The antibody Fv in this example covers a largely helical surface of an acyl carrier protein from Mycoplasmatota. Aspartates and glutamates dominate this surface, interspersed with lysines and a few hydrophobic side chains. All structures and outcomes described here are model predictions, not experimental results.

Target sequence: MKNFYNYNMNKSVKEIVLNELKKYTKKSFGENTLLAELNIDSLDLAEIIIEAEEKFGIEIADEELMKVKTINDIILLIEKSKN

Starting Fv: VH: QVQLTESGPGLVAPSQSLSITCTVSGFSLTRRRVHWVRQPPGKGLEWLVVIRALRGKYYNSALKSRLSISKDNSKSQVFLKMNSLQTDDTAMYYCARGRGSGYWGQGTTLTVSS VL: DIELTQSPATLSVTPGDSVSLSCRASQSVSSDLHWYQQKSHESPRLLIKYASQLQSGIPSRFSGSGSGTDFTLSINSVETEDFGMYFCQQDEDIEWTFGGGTKLEIK

Structure prediction before any mutation:
């Protein structure tokens, strides 16, 4: 039987990524925010991906990072790599 | 296999500086971050500092003025320096890898005594 | 900034007893809470990561639960090898915080 705390503990990739991004900016942001608007450069992005790789047990190729422009792009990339 | 090993001076006089090295194998320092943690005898664990894989260093704010961290990725070594040592800096010093870490070194003991 | 309070400070039990150890955070750490065992003269050993993920090689009598501010490590039917110190740790922020520990000792 499912219980209430299991539903509360099943955070989406979106929630995890948005919470991680708080370490890089104090500005307001959402899924469609460009990383450039937050002053998140390619090294910062790589660090975010390294932390996600560790948290989710995945590996993400460096060439995939070059396609990332928005926060939603990060979320989709992680979700794709989990498959 | 992932391995971390600390090495340091063992015994240091008060007011001197600590320099300890974490040597890693089984992973690249460009792909994982390394933390330093200490444990005074009979006491709990105190986080000191992290150096991230590519960019960034973050320090325990209470100790920030005395700590520095650096690394040499090609030698797989992380370096911790702590200045102005006092006797209450006596502790076991550990390095540990990454988030939710199952990878810790065996520790190196530092004794600060005159 | 984030404080972790572990309770009780000491648990005295007989092998075969089942126990629960508490860790309370001063603010939400989401599920970024990990449990370690430490025996005398040893490095910490990761038991549970992200509140409830049992690590490879850790006996199934260990389990973790909780989220936000209240977390529990449970040991079903304590064995003699389980005596030692238990620490919780959070890494929701970049900086780590450890709890003060719970000593599990033989009654």
């Amino acid at each position: 039987m499912k219980n209430f705390y299991n539903y509360n503990m099943n955070k989406s990739v979106k929630e995890i990524v948005l919470n991680e991004l708080k370490k890089y900016t104090k500005k307001s942001f959402g899924e469609n925010t460009l990383l450039a608007e937050l002053n998140i450069d390619s090294l910062d992005l790589a660090e975010i991906i390294i932390e996600a790789e560790e948290k989710f047990g995945i590996e993400i190729a460096d060439e995939e990072l070059m396609k990332v422009k928005t926060i939603n792009d990060i979320i989709l990339l992680i979700e794709k790599s989990k498959n | 296999q992932v391995q971390l090993t600390e090495s340091g001076p063992g015994l240091v006089a008060p007011s001197q500086s600590l320099s300890i090295t974490c040597t890693v194998s089984g992973f690249s320092l460009t792909r994982r971050r390394v933390h330093w943690v200490r444990q005074p005898p009979g006491k709990g664990l105190e986080w000191l500092v992290v150096i991230r894989a590519l960019r960034g260093k973050y320090y325990n704010s209470a100790l920030k003025s005395r700590l520095s961290i650096s690394k040499d990725n090609s030698k797989s070594q992380v370096f911790l320096k702590m200045n102005s040592l006092q006797t209450d800096d006596t502790a076991m010093y550990y390095c540990a890898r990454g988030r939710g870490s199952g990878y810790w070194g065996q520790g190196t003991t530092l004794t600060v005594s005159s | 900034d984030i404080e972790l309070t572990q309770s009780p400070a000491t648990l005295s039990v007989t092998p075969g007893d089942s126990v629960s150890l508490s860790c309370r955070a001063s603010q939400s750490v989401s599920s970024d809470l990990h449990w370690y065992q430490q025996k005398s003269h040893e490095s910490p050993r990761l038991l549970i990561k992200y509140a409830s993920q049992l690590q490879s090689g850790i006996p199934s009598r260990f389990s973790g639960s909780g989220s936000g501010t209240d977390f529990t490590l449970s040991i079903n039917s304590v064995e003699t090898e389980d005596f030692g110190m238990y620490f919780c740790q959070q890494d929701e922020d970049i900086e780590w915080t450890f709890g003060g520990g719970t000593k599990l000792e033989i009654k």

Numbering runs sequentially along each chain. Binder residues are marked HC (heavy chain) or LC (light chain), and unmarked residues belong to the target. Each trial is built on and compared with the template, the best design so far.

In the first trial, HC R55Q, the interface is predicted to bind far worse. HC R55 in CDR-H2 forms salt bridges with D41 and D44, rests against L43 and hydrogen bonds to E47 through its backbone. The variant cannot be placed reliably on the target, which suggests that neutral glutamine gives up an important electrostatic anchor. The template is unchanged.

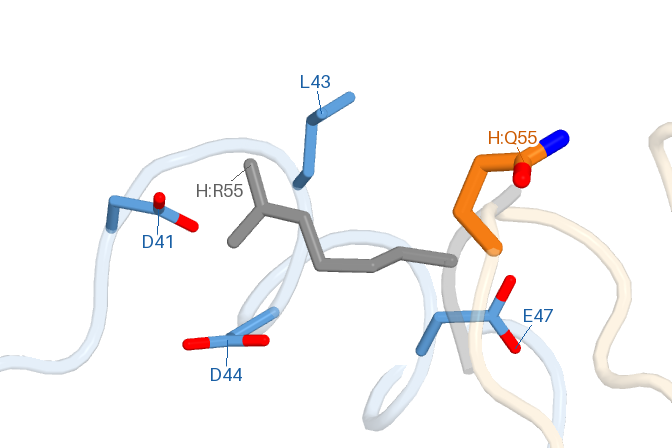
HC R55Q overlaid on the earlier pose near D41, L43, D44 and E47, with the old side chain gray, the new one orange and target residues blue. Throughout, dashed lines are the polar contacts of just the one model drawn; the text goes by what most predictions agree on, which may be fewer bonds.

HC R33K is expected to raise affinity for the target. The CDR-H1 arginine pairs with E51, whereas lysine pairs with both E51 and E54 and adds a backbone hydrogen bond to E54. Its compact charged tip may fit better between these carboxylates. LC D93 also gains a salt bridge with K23. This variant becomes the template.

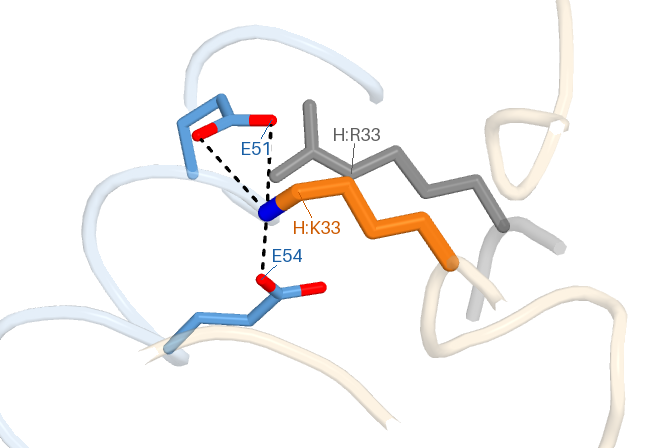
HC R33K beside E51 and E54.

Per the model, HC A53S/LC S30G probably impairs recognition. Serine at HC 53 in CDR-H2 keeps alanine's contacts with E47 and I50, and LC 30 in CDR-L1 stays out of steady contact. The cost may be indirect, since the HC R31 salt bridge to D62 and the HC R32 salt bridge to E53 disappear. Neither mutation is kept.

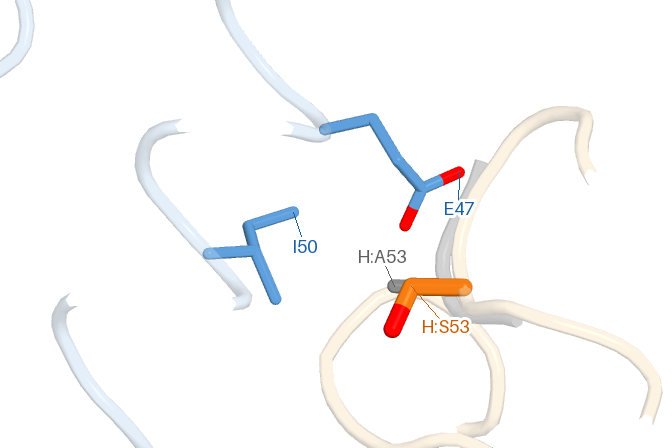
HC A53S beside E47 and I50.

HC T30W/LC D93R makes predicted binding weaker. Tryptophan at HC 30 in CDR-H1 only grazes I50, as threonine does. The charge reversal in CDR-L3 removes the salt bridge to K23, a plausible cost, although the trial does not separate the mutations. The template stays.

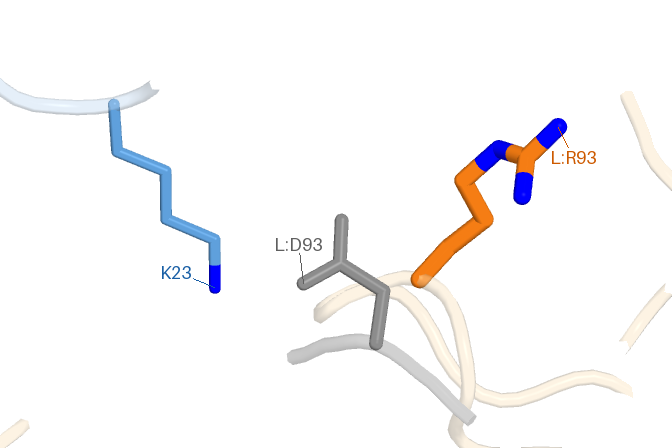
LC D93R near K23.

The LC S30W/LC Y50N variant is predicted to bind better. Tryptophan reaches K11 and E15, where serine has no steady contact. In CDR-L2, tyrosine's packing against K55 gives way to a hydrogen bond from asparagine to the K55 backbone, and the framework residue LC K49 gains one to the E54 backbone. Either mutation could be responsible, and both enter the template.

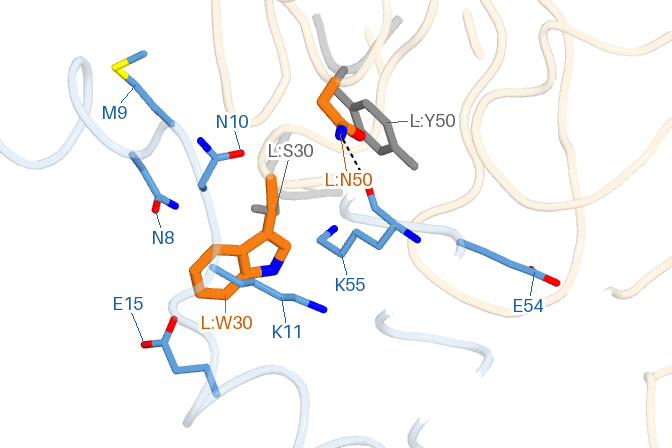
LC S30W and LC Y50N with K11, E15, E54 and K55.

HC L54F/LC W30G is expected to increase affinity. In CDR-H2, leucine lies against L43, A46 and I50. Phenylalanine lies against L43, A46 and E47 and retains the backbone hydrogen bond to E47. Its broad ring may cover this partly hydrophobic patch better. Glycine at LC 30 gives up the contacts with K11 and E15. The pair is carried forward.

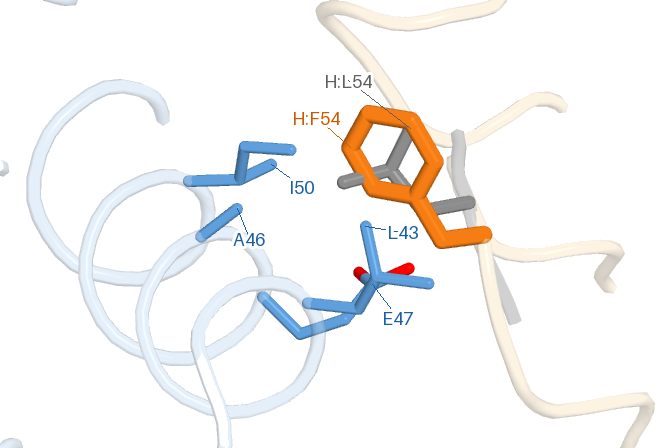
HC L54F among L43, A46, E47 and I50.

According to the model, HC R32E/LC G30W probably leaves recognition intact. HC R32 in CDR-H1 pairs with E53, leans on E54 and hydrogen bonds to the I58 backbone. Glutamate loses these contacts and brings a like charge close to E54, while the tryptophan settles against N8, M9, N10 and K11. The contacts leave it unclear why the reversal is tolerated. The template stays.

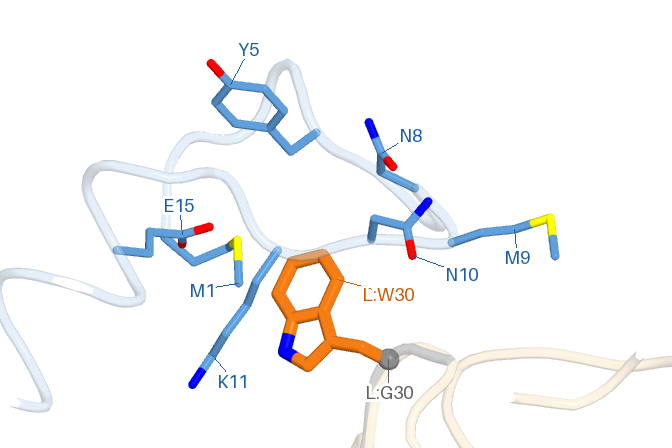
LC G30W near N8, M9, N10 and K11, with the old binder overlaid on the new pose.

LC G30W alone makes predicted binding no different. Unlike glycine, tryptophan touches M9, K11 and E15, yet this added contact brings no evident benefit. By inference, HC L54F accounts for the gain in its trial, and HC R32E costs little. Glycine is retained.

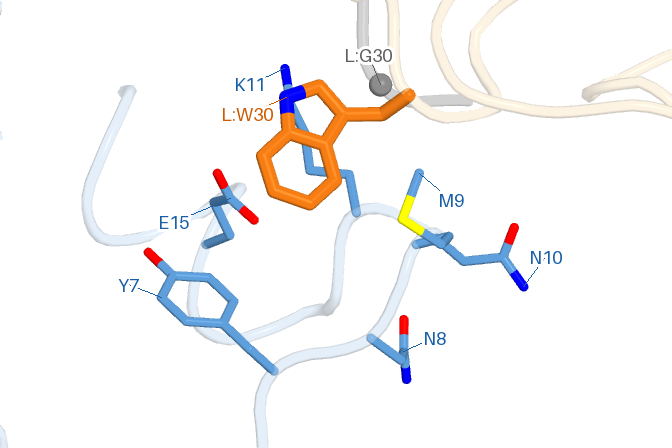
LC G30W near M9, K11 and E15.

With the reversion HC K33R, the interface is predicted to bind worse. Arginine spreads across E47, I50, E51 and E54, but its salt bridges go to E47 and E51 instead of E51 and E54. HC R52 also loses its pairing with E51. The larger guanidinium group may disturb the neighboring charge network, and lysine stays.

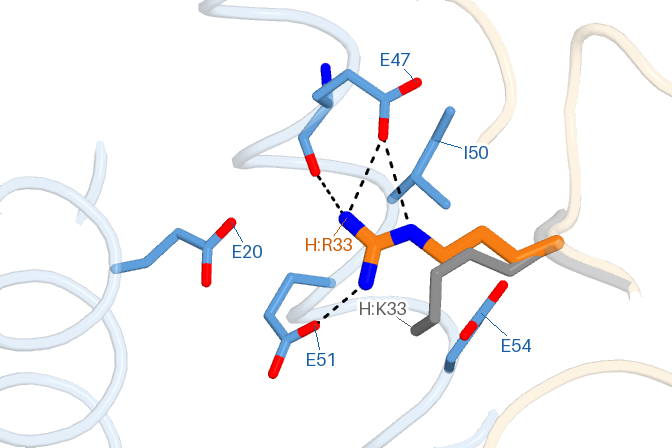
HC K33R among E47, I50, E51 and E54.

HC T30K/HC R32I is expected to lower affinity sharply. Lysine at HC 30 finds no steady partner, and isoleucine only brushes E54, losing arginine's bonds to E53 and I58. Since glutamate at HC 32 loses those bonds too, their absence is an incomplete explanation. A hydrophobic residue may suit this polar site poorly, or the lysine may contribute. Both mutations are discarded.

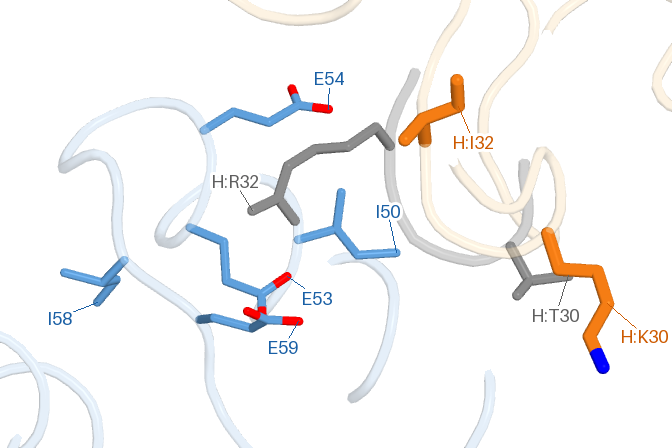
HC R32I and HC T30K near I50, E53, E54 and I58.

In the model, HC R31Y/LC D93E probably impairs recognition severely. HC R31 in CDR-H1 forms salt bridges with E53 and D62 and a hydrogen bond to the I60 backbone, whereas tyrosine merely skims I50. Glutamate at LC 93 preserves the charge but loses the K23 salt bridge, perhaps because of its extra length. The cost cannot be assigned to either mutation, and the template stays.

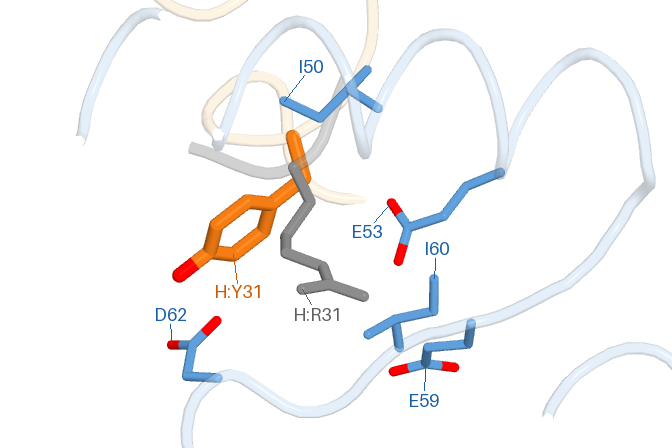
HC R31Y near I50, E53, I60 and D62.

HC R99K/LC I94V leaves predicted binding about the same. Lysine in CDR-H3 loses arginine's salt bridge with E51 but keeps the backbone hydrogen bond to E54 and the packing against E54 and K55. Valine in CDR-L3 gives up only a marginal touch on E51. The lost contacts appear dispensable, but with no gain the template stays.

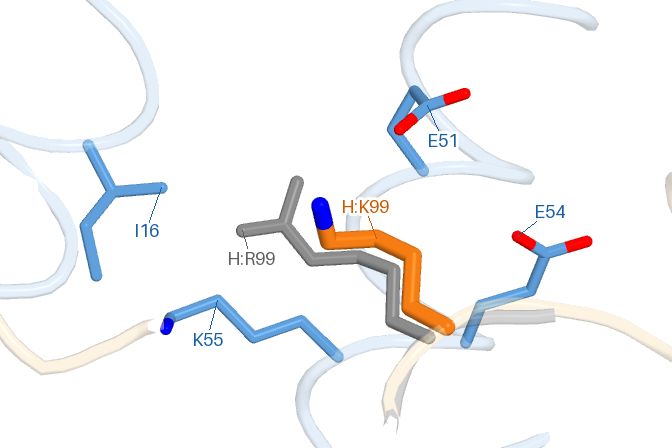
HC R99K beside E51, E54 and K55.

The HC R31Y/LC I94T variant is predicted to bind far worse. Tyrosine again trades arginine's polar contacts for a glancing touch on I50, while threonine gains a hydrogen bond to K23. HC K33 also loses some contact with E51 and E54. Two large drops with different partner mutations implicate the tyrosine, although it is never tested alone. Neither mutation is kept.

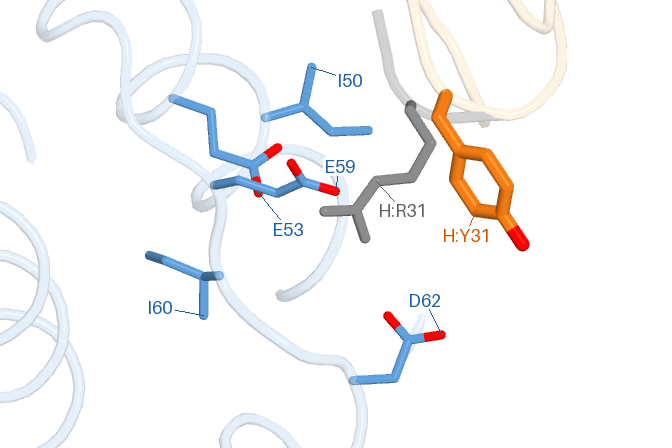
HC R31Y with I50, E53, I60 and D62.

HC T30V is expected to reduce affinity. Both side chains make only slight contact with I50, so the interface does not explain the result. Valine replaces a hydroxyl with a methyl group, and that hydroxyl may help shape CDR-H1. Threonine stays.

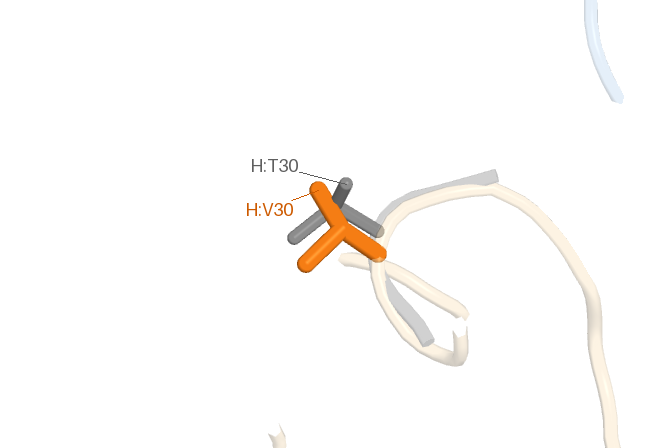
HC T30V, with no target residue close enough to be drawn.

Per the model, HC K33R/LC D32Y probably weakens recognition. Arginine again pairs with E47 in place of E54, and HC R52 again loses E51. In CDR-L1, tyrosine replaces the salt bridge to K55 with simple packing. Because HC K33R is unfavorable alone, the tyrosine's own effect is uncertain. The template stays.

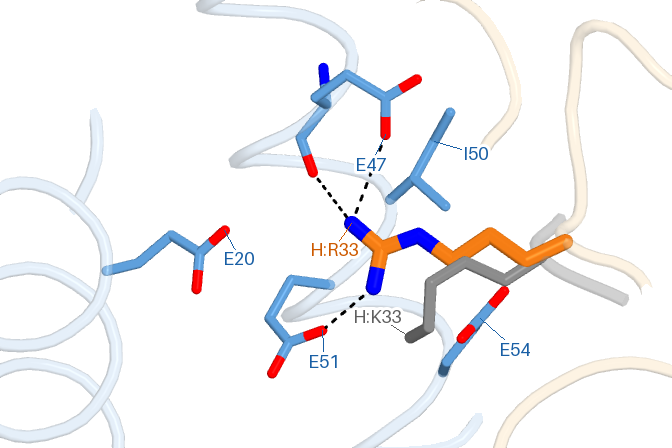
HC K33R with E47, I50, E51 and E54.

HC R32L makes predicted binding weaker. Leucine scarcely reaches E54 and loses the bonds to E53 and I58, while the neighboring HC R31 and HC K33 also shed contacts. Taken with the isoleucine and glutamate variants, this suggests that polarity matters more here than the sign of the charge. Arginine is retained.

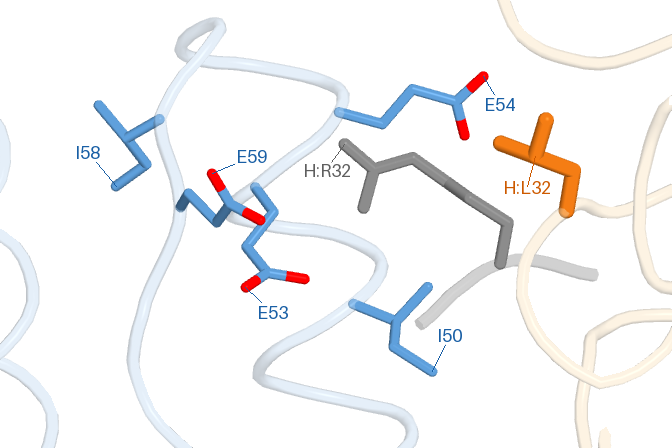
HC R32L near E53, E54 and I58.

For HC R31G, the interface is predicted to bind about as well as before. Glycine forfeits the bonds to E53, D62 and I60 and only grazes I50 and E53, while HC R52 gains a hydrogen bond to the E47 backbone. Arginine's contacts therefore seem dispensable, and the tyrosine variants more likely suffer from a poorly accommodated ring than from lost charge. The template is unchanged.

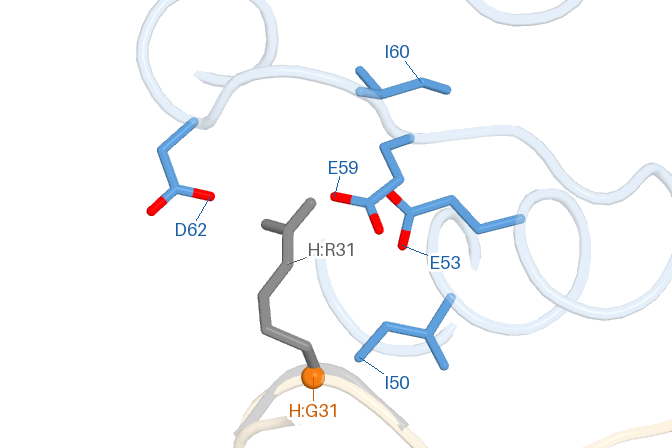
HC R31G near I50, E53, I60 and D62.

The best design overall is HC R33K/HC L54F/LC S30G/LC Y50N relative to the start. It is predicted to bind far better than the starting Fv, and its interface is modelled with confidence.

Final Fv: VH: QVQLTESGPGLVAPSQSLSITCTVSGFSLTRRKVHWVRQPPGKGLEWLVVIRAFRGKYYNSALKSRLSISKDNSKSQVFLKMNSLQTDDTAMYYCARGRGSGYWGQGTTLTVSS VL: DIELTQSPATLSVTPGDSVSLSCRASQSVGSDLHWYQQKSHESPRLLIKNASQLQSGIPSRFSGSGSGTDFTLSINSVETEDFGMYFCQQDEDIEWTFGGGTKLEIK

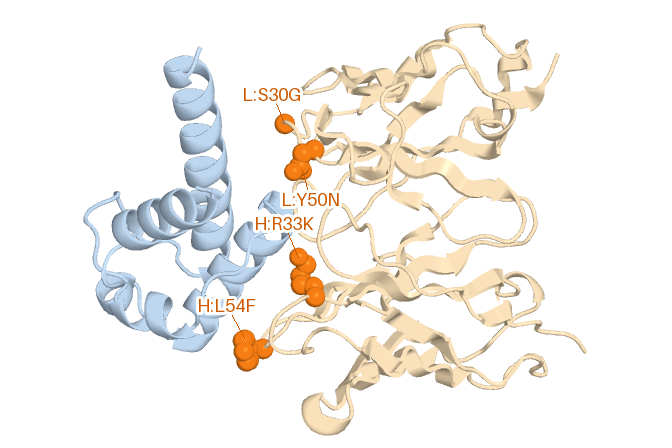
The final complex, with the target pale blue, the binder pale orange and side chains that differ from the start as orange spheres.

Against this target, the predictions favor positive side chains fitted to particular carboxylates. They call for arginine at HC 55, facing D41 and D44, and lysine rather than arginine at HC 33, between E51 and E54. HC R52, never mutated, pairs with E20, E47 and E51. Phenylalanine is favored over leucine at HC 54, against L43 and A46, and HC 99 appears to accept either arginine or lysine. On the light chain, the best design meets K55 and K23 with aspartates at LC 32 and LC 93 and binds the K55 backbone with LC N50, although none of these is tested in isolation.

The predictions argue against glutamine at HC 55, hydrophobic residues at HC 32, tyrosine at HC 31 and replacing HC T30, and, less certainly, against serine at HC 53. They give no reward for tryptophan over glycine at LC 30, so extra contact at the edge appears less valuable than well-fitted side chains on the central acidic surface.